User: The target is a bacterial cyclic nucleotide-binding domain-containing protein: MDLSLLKHLPAVAFAPGQVVITEGQPLAGLYFLESGEVEVLKEGELIAEVYEPGAVFGDMAFLLGTTPTATVKALTETVFRHVSDPAVFFATTPGVALHTATILARRLDSLNRYLVDIKHQFRDRSDHLGMIDEMLDALMHKHPRNIPRRPQDD

The starting design is a 92-residue minibinder: RRPRRPRKYRLPPEEQFFMDMKLRFLLASLQEIYDEARDTAPEAELLRIARVVEKLLDVSEDYGMRERFLDRVEDLLDAALAAARRQRRRAQ

This is the structural model for those sequences.
């Protein structure tokens, strides 16, 4: 949203393979992704890949008052904008606080919908292999040929 | 290892996060199904499991899952195919 607000923050760079945030270690602040790609790992397992400029890391640990629950590692040469004092930053940069809250609200909403969808799909079936097969078929058929034709083609 | 296909879909970050979770859940579910079937199911059922695992590999490539995840899916595919071959020999 307001990536221009981040341009005044110190830039920090990481080489491929370098760890940005370590699960279970003290948080060094917030990191806003400016360029490059990162992996997010939990207990050594890859759980997400993130490359969108403006993505924020360390926000959950700060907001909850915990240590980080996942490791963030640079996959490529990666540049972040770093916030060493998140409390001051959130208090003095309201647009960024709203940006962060919006991301978290969207994630919560998506998780709730995902949980409801899973509950409904498993409730109705006893053949779990067949259900997985159908779910995969639906995902394969999101290919453009399964999208309704545009009106100007009539 | 088969050559990797380029990704077909680039989702918004929140949607990609939950797609990643969904595909990882499906791999775990298929692993459990295979583990239960591997020594006792007939060749045809093991081949059916393998076909569904292959679909997971295709979808996972389309949505841009990382190489380490794709390797795990392919390992399960190879295991299911090997198990199917073992059961075929026992059925001779």
């Amino acid at each position: 949203m307001d990536l221009s607000l981040l341009k005044h923050l110190p830039a920090v760079a990481f080489a491929p393979g370098q760890v940005v945030i370590t699960e279970g270690q003290p948080l060094a602040g917030l990191y806003f992704l400016e360029s490059g790609e990162v992996e997010v790992l939990k207990e050594g397992e890859l759980i997400a890949e993130v490359y969108e400029p403006g993505a924020v890391f360390g926000d959950m640990a700060f907001l909850l008052g915990t240590t980080p629950t996942a490791t963030v590692k640079a996959l490529t040469e990666t540049v972040f904008r770093h916030v060493s004092d998140p409390a001051v930053f959130f208090a003095t940069t309201p647009g960024v606080a709203l940006h962060t809250a919006t991301i978290l609200a969207r994630r919560l909403d998506s998780l709730n919908r995902y949980l409801v969808d899973i509950k409904h799909q498993f409730r109705d079936r006893s053949d779990h292999l067949g259900m997985i097969d159908e779910m995969l078929d639906a995902l394969m058929h999101k290919h453009p040929r399964n999208i309704p034709r545009r009106p100007q083609d009539d | 290892r088969r050559p990797r296909r380029p990704r077909k879909y680039r989702l918004p970050p929140e949607e990609q996060f939950f797609m990643d979770m969904k595909l990882r859940f499906l791999l775990a579910s298929l692993q459990e199904i295979y583990d239960e079937a591997r020594d006792t199911a007939p060749e045809a059922e093991l081949l059916r499991i393998a076909r569904v695992v292959e679909k997971l590999l295709d979808v996972s490539e389309d949505y841009g899952m990382r190489e380490r995840f794709l390797d795990r899916v392919e390992d399960l595919l190879d295991a299911a195919l090997a198990a199917a071959r073992r059961q075929r020999r026992r059925a001779q």

Where do they meet?

Expert: The binder's first two helices lie against a hydrophobic helical stretch of the target, including I132, L136 and L139, with acidic D133 and D137 alongside. The binder also reaches the target's helix around Y114 and a strand-and-loop region around E49 and Y51. All structures and outcomes here are computed predictions, with no binding measurements behind them.

User: Does the binder change Y9->E weaken the interaction?

Expert: No, the predicted interaction is essentially unaffected. Y9, in the binder's opening loop, rests against target H143. Glutamate only grazes target Y51 in a shifted pose, so the aromatic contact looks dispensable here. The starting design stays.

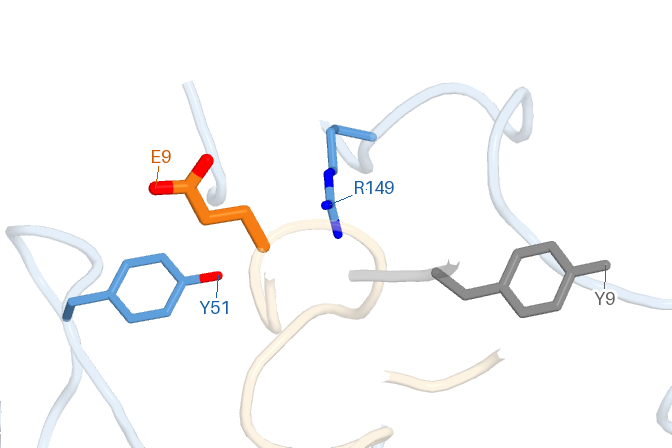
Y9->E near target Y51 and R149, with the old binder overlaid on the new pose, the old side chain gray, the new one orange and target residues blue. Throughout, dashed lines are the polar contacts of just the one model drawn; the text goes by what most predictions agree on, which may be fewer bonds.

User: How would binding shift with R24->Y?

Expert: It would probably not shift. R24, in the binder's first helix, hydrogen-bonds to the backbone of target L46, while tyrosine packs against that leucine. One modest contact seems to replace another, and the change is not kept.

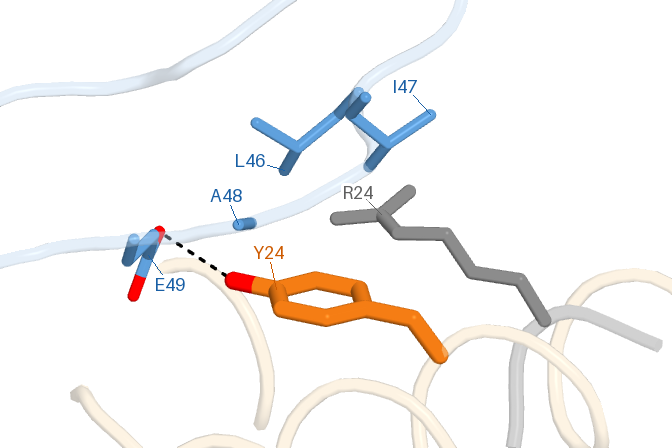
R24->Y beside target L46, I47, A48 and E49.

User: Would the R10->M mutant bind less well than the best design so far?

Expert: No, it is predicted to bind about as well. The loop arginine lies against target Y51, whereas methionine just brushes target P148. Neither the charge nor that packing appears essential in this pose, and R10 stays.

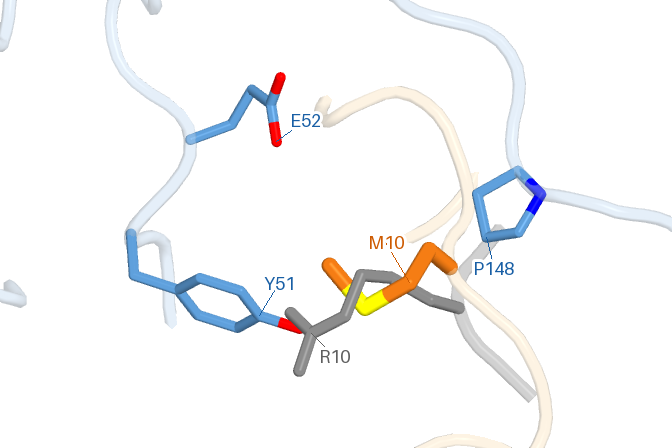
R10->M with target Y51, E52 and P148.

User: Would switching to the F25->S mutant improve our hit?

Expert: Yes, it is a predicted improvement. F25, in the first helix, packs against target F122. Serine instead hydrogen-bonds to target Q121, and the pose shifts: binder R10 gains salt bridges to target E37 and E49, and binder P13 meets target V50. A small polar side chain may let the helix settle more favorably than a bulky ring does. This becomes the best design so far.

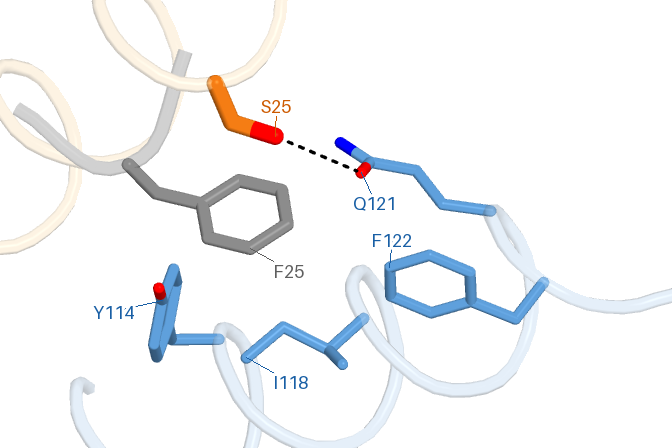
F25->S among target Y114, I118, Q121 and F122.

User: Does Y9->F weaken the interaction?

Expert: No, it is essentially unaffected in the model. Without the hydroxyl, the ring moves from target H143 to P144, and binder R7 picks up target R149. The loop seems able to find comparable resting places. Y9 is retained.

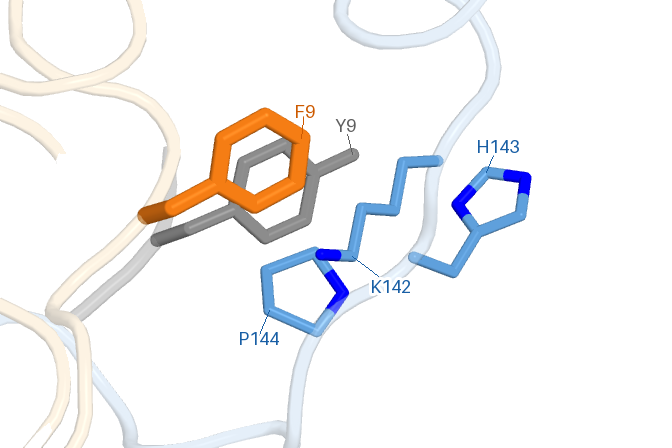
Y9->F beside target K142, H143 and P144.

User: How would binding shift if the binder took on V59->A?

Expert: It would likely weaken. V59, in the second helix, touches target L136, L139 and M140, but alanine reaches only M140. The pose moves, bringing binder K22 and Y63 onto target L139 while R10 loses its salt bridges and its contact with target Y51. In this sequence, the new packing apparently falls short of what is lost, so V59 stays.

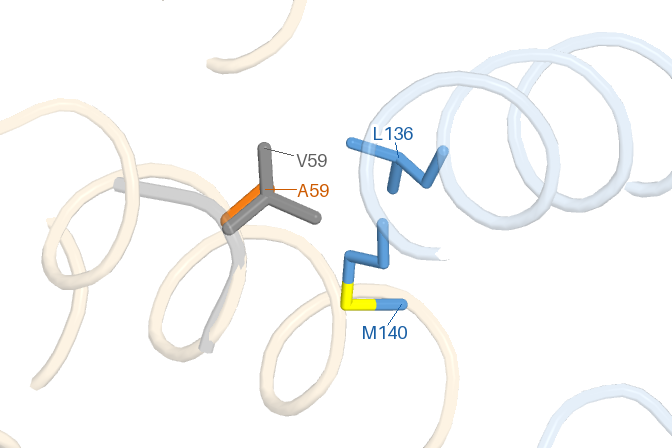
V59->A near target L136 and M140, with the old binder overlaid on the new pose.

User: Would the R66->N mutant bind less well?

Expert: Yes, less well, according to the prediction. R66, in the loop after the second helix, now only skims target L46. Asparagine hydrogen-bonds to target E37 and E49 and packs against Y51, while binder R10 gives up those same partners and joins R7 at target E52. Neutral hydrogen bonds may be a poor exchange for charge pairing at this acidic patch, though the shifted pose clouds the cause. The change is dropped.

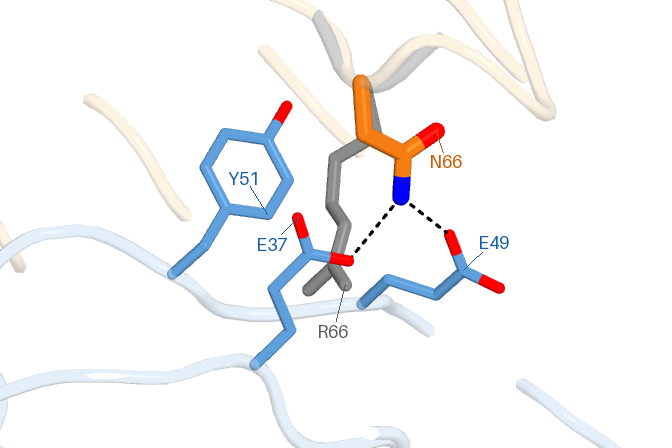
R66->N with target E37, E49 and Y51, with the old binder overlaid on the new pose.

User: Would adopting L23->A improve the design?

Expert: No, the model predicts a setback. L23, in the first helix, has only a glancing contact with target L139, and alanine has no steady partner. The pose shifts, with binder R10 again leaving target E37, E49 and Y51 for E52. So little direct contact hardly explains the result; leucine might support the binder's own helix packing. It stays.

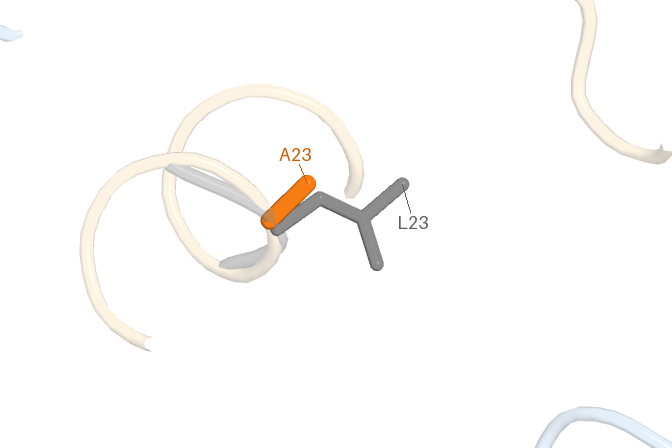
L23->A, with the old binder overlaid on the new pose and no target residue close enough to draw.

User: Does Y9->A weaken the interaction?

Expert: Yes, it weakens the predicted interaction. Packing against target H143 gives way to a faint touch on N146. As the pose moves, binder E14 loses target S110, and binder E15 loses its salt bridge to target R113. Since glutamate and phenylalanine are tolerated, the loop may simply need more side chain than alanine offers. Y9 stays.

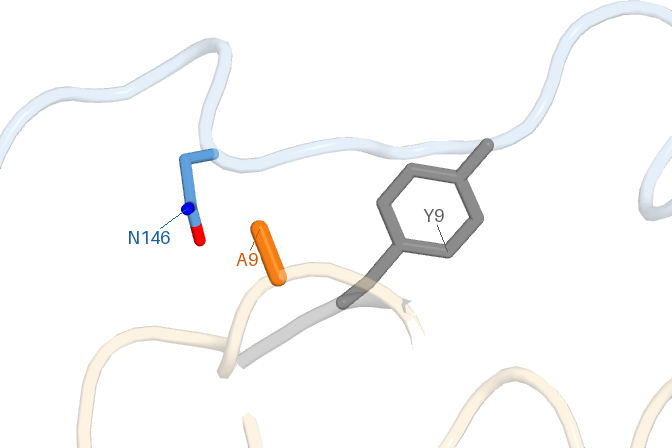
Y9->A near target N146, with the old binder overlaid on the new pose.

User: How would binding shift with K22->R, V59->A and M65->I together?

Expert: It would probably strengthen. In the first helix, R22 keeps lysine's salt bridge to target D117 and adds packing against Y114. A59 again holds only target M140. Loop residue I65 grazes target Y51, where methionine has no steady contact. In the shifted pose, binder R7 and R10 pair with target E52, R10 leaves its previous partners, and Y9 hydrogen-bonds to the backbone of target M140.

No single change can take the credit. V59->A is unfavorable alone, so its effect may depend on its neighbors or be outweighed by them. R10's move also occurs in weaker mutants, so it does not decide the outcome by itself. All three changes carry forward.

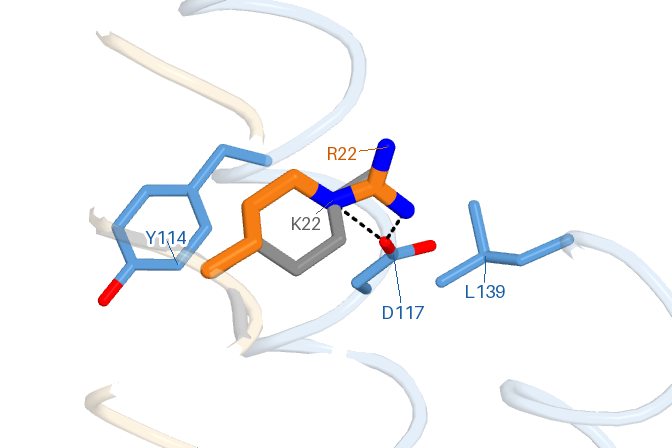
K22->R with target Y114, D117 and L139, with the old binder overlaid on the new pose.

User: On this background, would the Y9->F mutant bind less well?

Expert: No, the expectation is about as well. Tyrosine now has the backbone hydrogen bond to target M140 and packs against P144, while phenylalanine makes no lasting contact. Those interactions evidently add little, and the best design so far is unchanged.

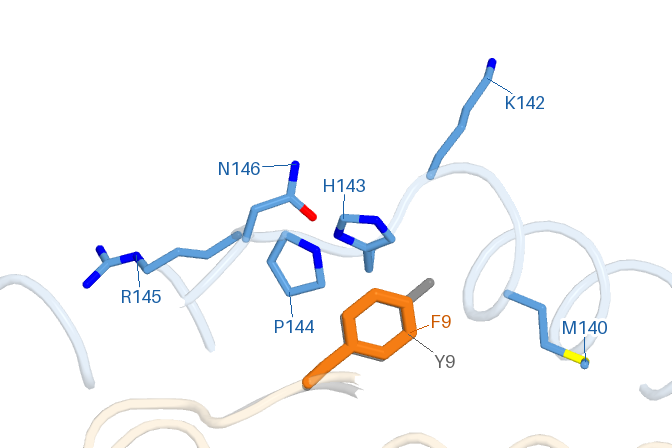
Y9->F near target M140 and the stretch from K142 to N146.

User: Would switching to K55->L improve our hit?

Expert: No, it is a large predicted setback. K55, in the second helix, packs against target D133 and L136 and forms salt bridges with D133 and D137. With leucine, the model finds no reliable placement for the binder. Lysine probably suits this spot because its carbon chain covers the target's leucine while its charged tip satisfies the aspartates, which leucine cannot do. K55 stays.

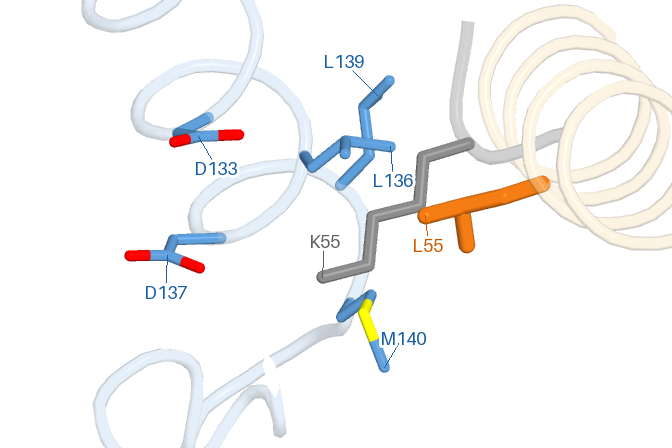
K55->L with target D133, L136, D137, L139 and M140.

User: Does L30->V weaken the interaction?

Expert: No, the computed interaction is essentially the same. Both side chains pack from the first helix against target I132, suggesting that a somewhat smaller hydrophobic group is enough. L30 is retained.

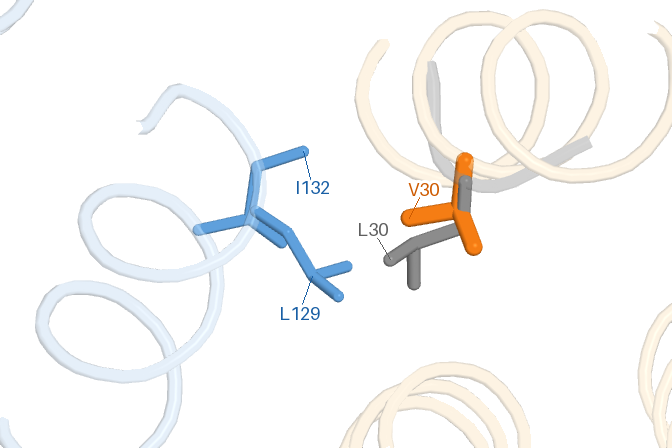
L30->V beside target L129 and I132.

User: How would binding shift with R66->P?

Expert: It would likely weaken. In the current pose, R66 packs against target E37 and Y51 and forms a salt bridge with E37. Proline keeps only Y51 and may also constrain the loop. Together with the asparagine result, this suggests that positive charge is useful near the acidic patch. R66 stays.

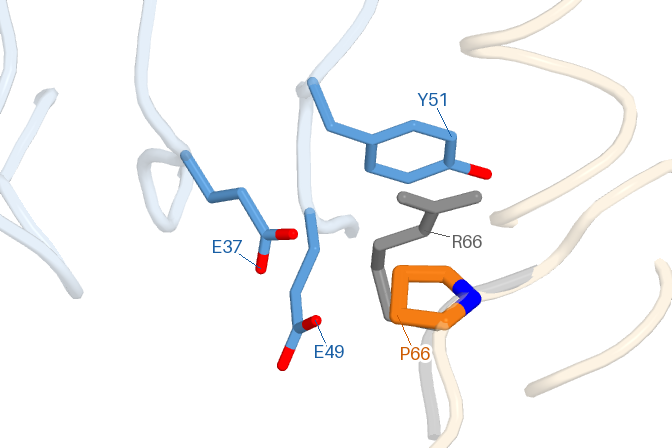
R66->P near target E37, E49 and Y51.

User: Would the R22->Y mutant bind less well?

Expert: Yes, it is predicted to bind far less well. Arginine lies against target Y114 and pairs with D117. Tyrosine touches target D117 and L139 but cannot make a salt bridge. Binder S25 gains target Y114 and S29 gains Q121, yet binder P12, F17 and D20 lose target R106, V40 and A48, respectively. A flexible cation here, whether lysine or arginine, probably helps seat the first helix. The change is discarded.

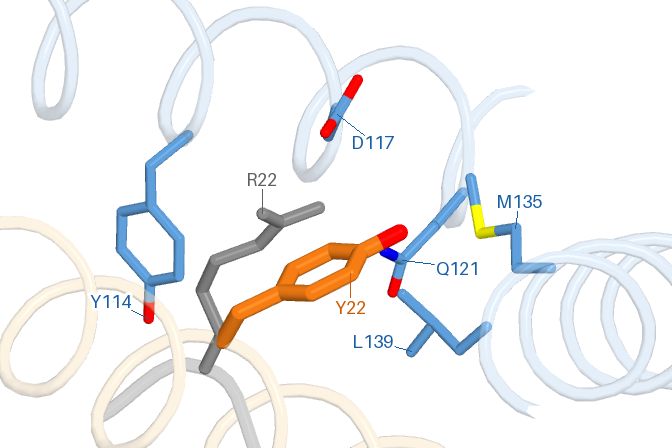
R22->Y among target Y114, D117, Q121, M135 and L139.

User: Would adopting Q31->E improve the design?

Expert: Yes, it is an improvement in the prediction. Neither residue at this first-helix position touches the target consistently, so contacts do not explain the gain. An effect on the binder's own helix or charge balance is possible. The change is kept.

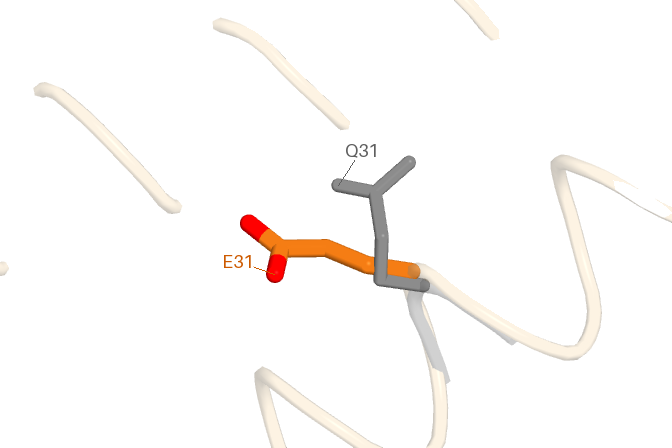
Q31->E, with no target residue close enough to draw.

User: Which design is best overall, and what does this target want?

Expert: The best carries K22->R, F25->S, Q31->E, V59->A and M65->I. It has a confidently modelled interface and is predicted to bind far better than the start.

Its sequence is: RRPRRPRKYRLPPEEQFFMDMRLRSLLASLEEIYDEARDTAPEAELLRIARVVEKLLDASEDYGIRERFLDRVEDLLDAALAAARRQRRRAQ

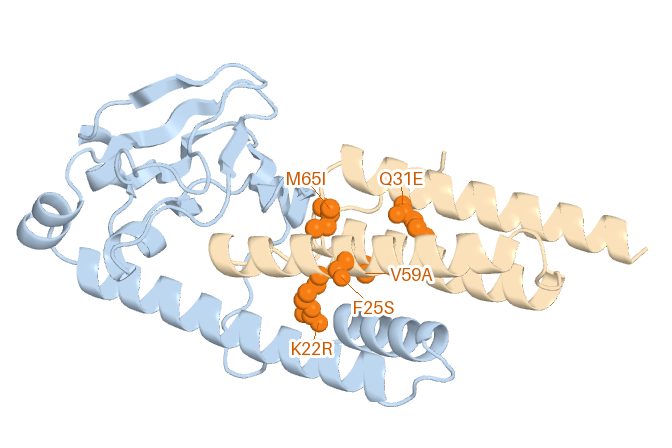
The final complex, with the target pale blue, the binder pale orange and side chains that differ from the start as orange spheres.

Expert: The predictions favor hydrophobic packing bordered by well-placed positive charges. The clearest preferences are binder K55 facing target D133 and D137, and a cation at binder position 22 facing target D117. Arginine at binder position 66, near target E37, is also favored.

Binder L26, L30, I33, V52 and L56 cover the target's hydrophobic surface from L129 to L136. Binder F17 and F18 add packing near target V50 and L111, and E14 and E15 pair with target R106. Of these, only position 30 is varied, and it accepts valine.

At binder position 25, the predictions prefer small, polar serine to phenylalanine, and at 31 they prefer glutamate for unclear reasons. Binder positions 10 and 24 tolerate the substitutions tried in the starting design. They disfavor replacing the cations at 22, 55 and 66 with neutral residues, or trimming Y9 or L23 to alanine. Alanine at 59 is supported only alongside R22 and I65.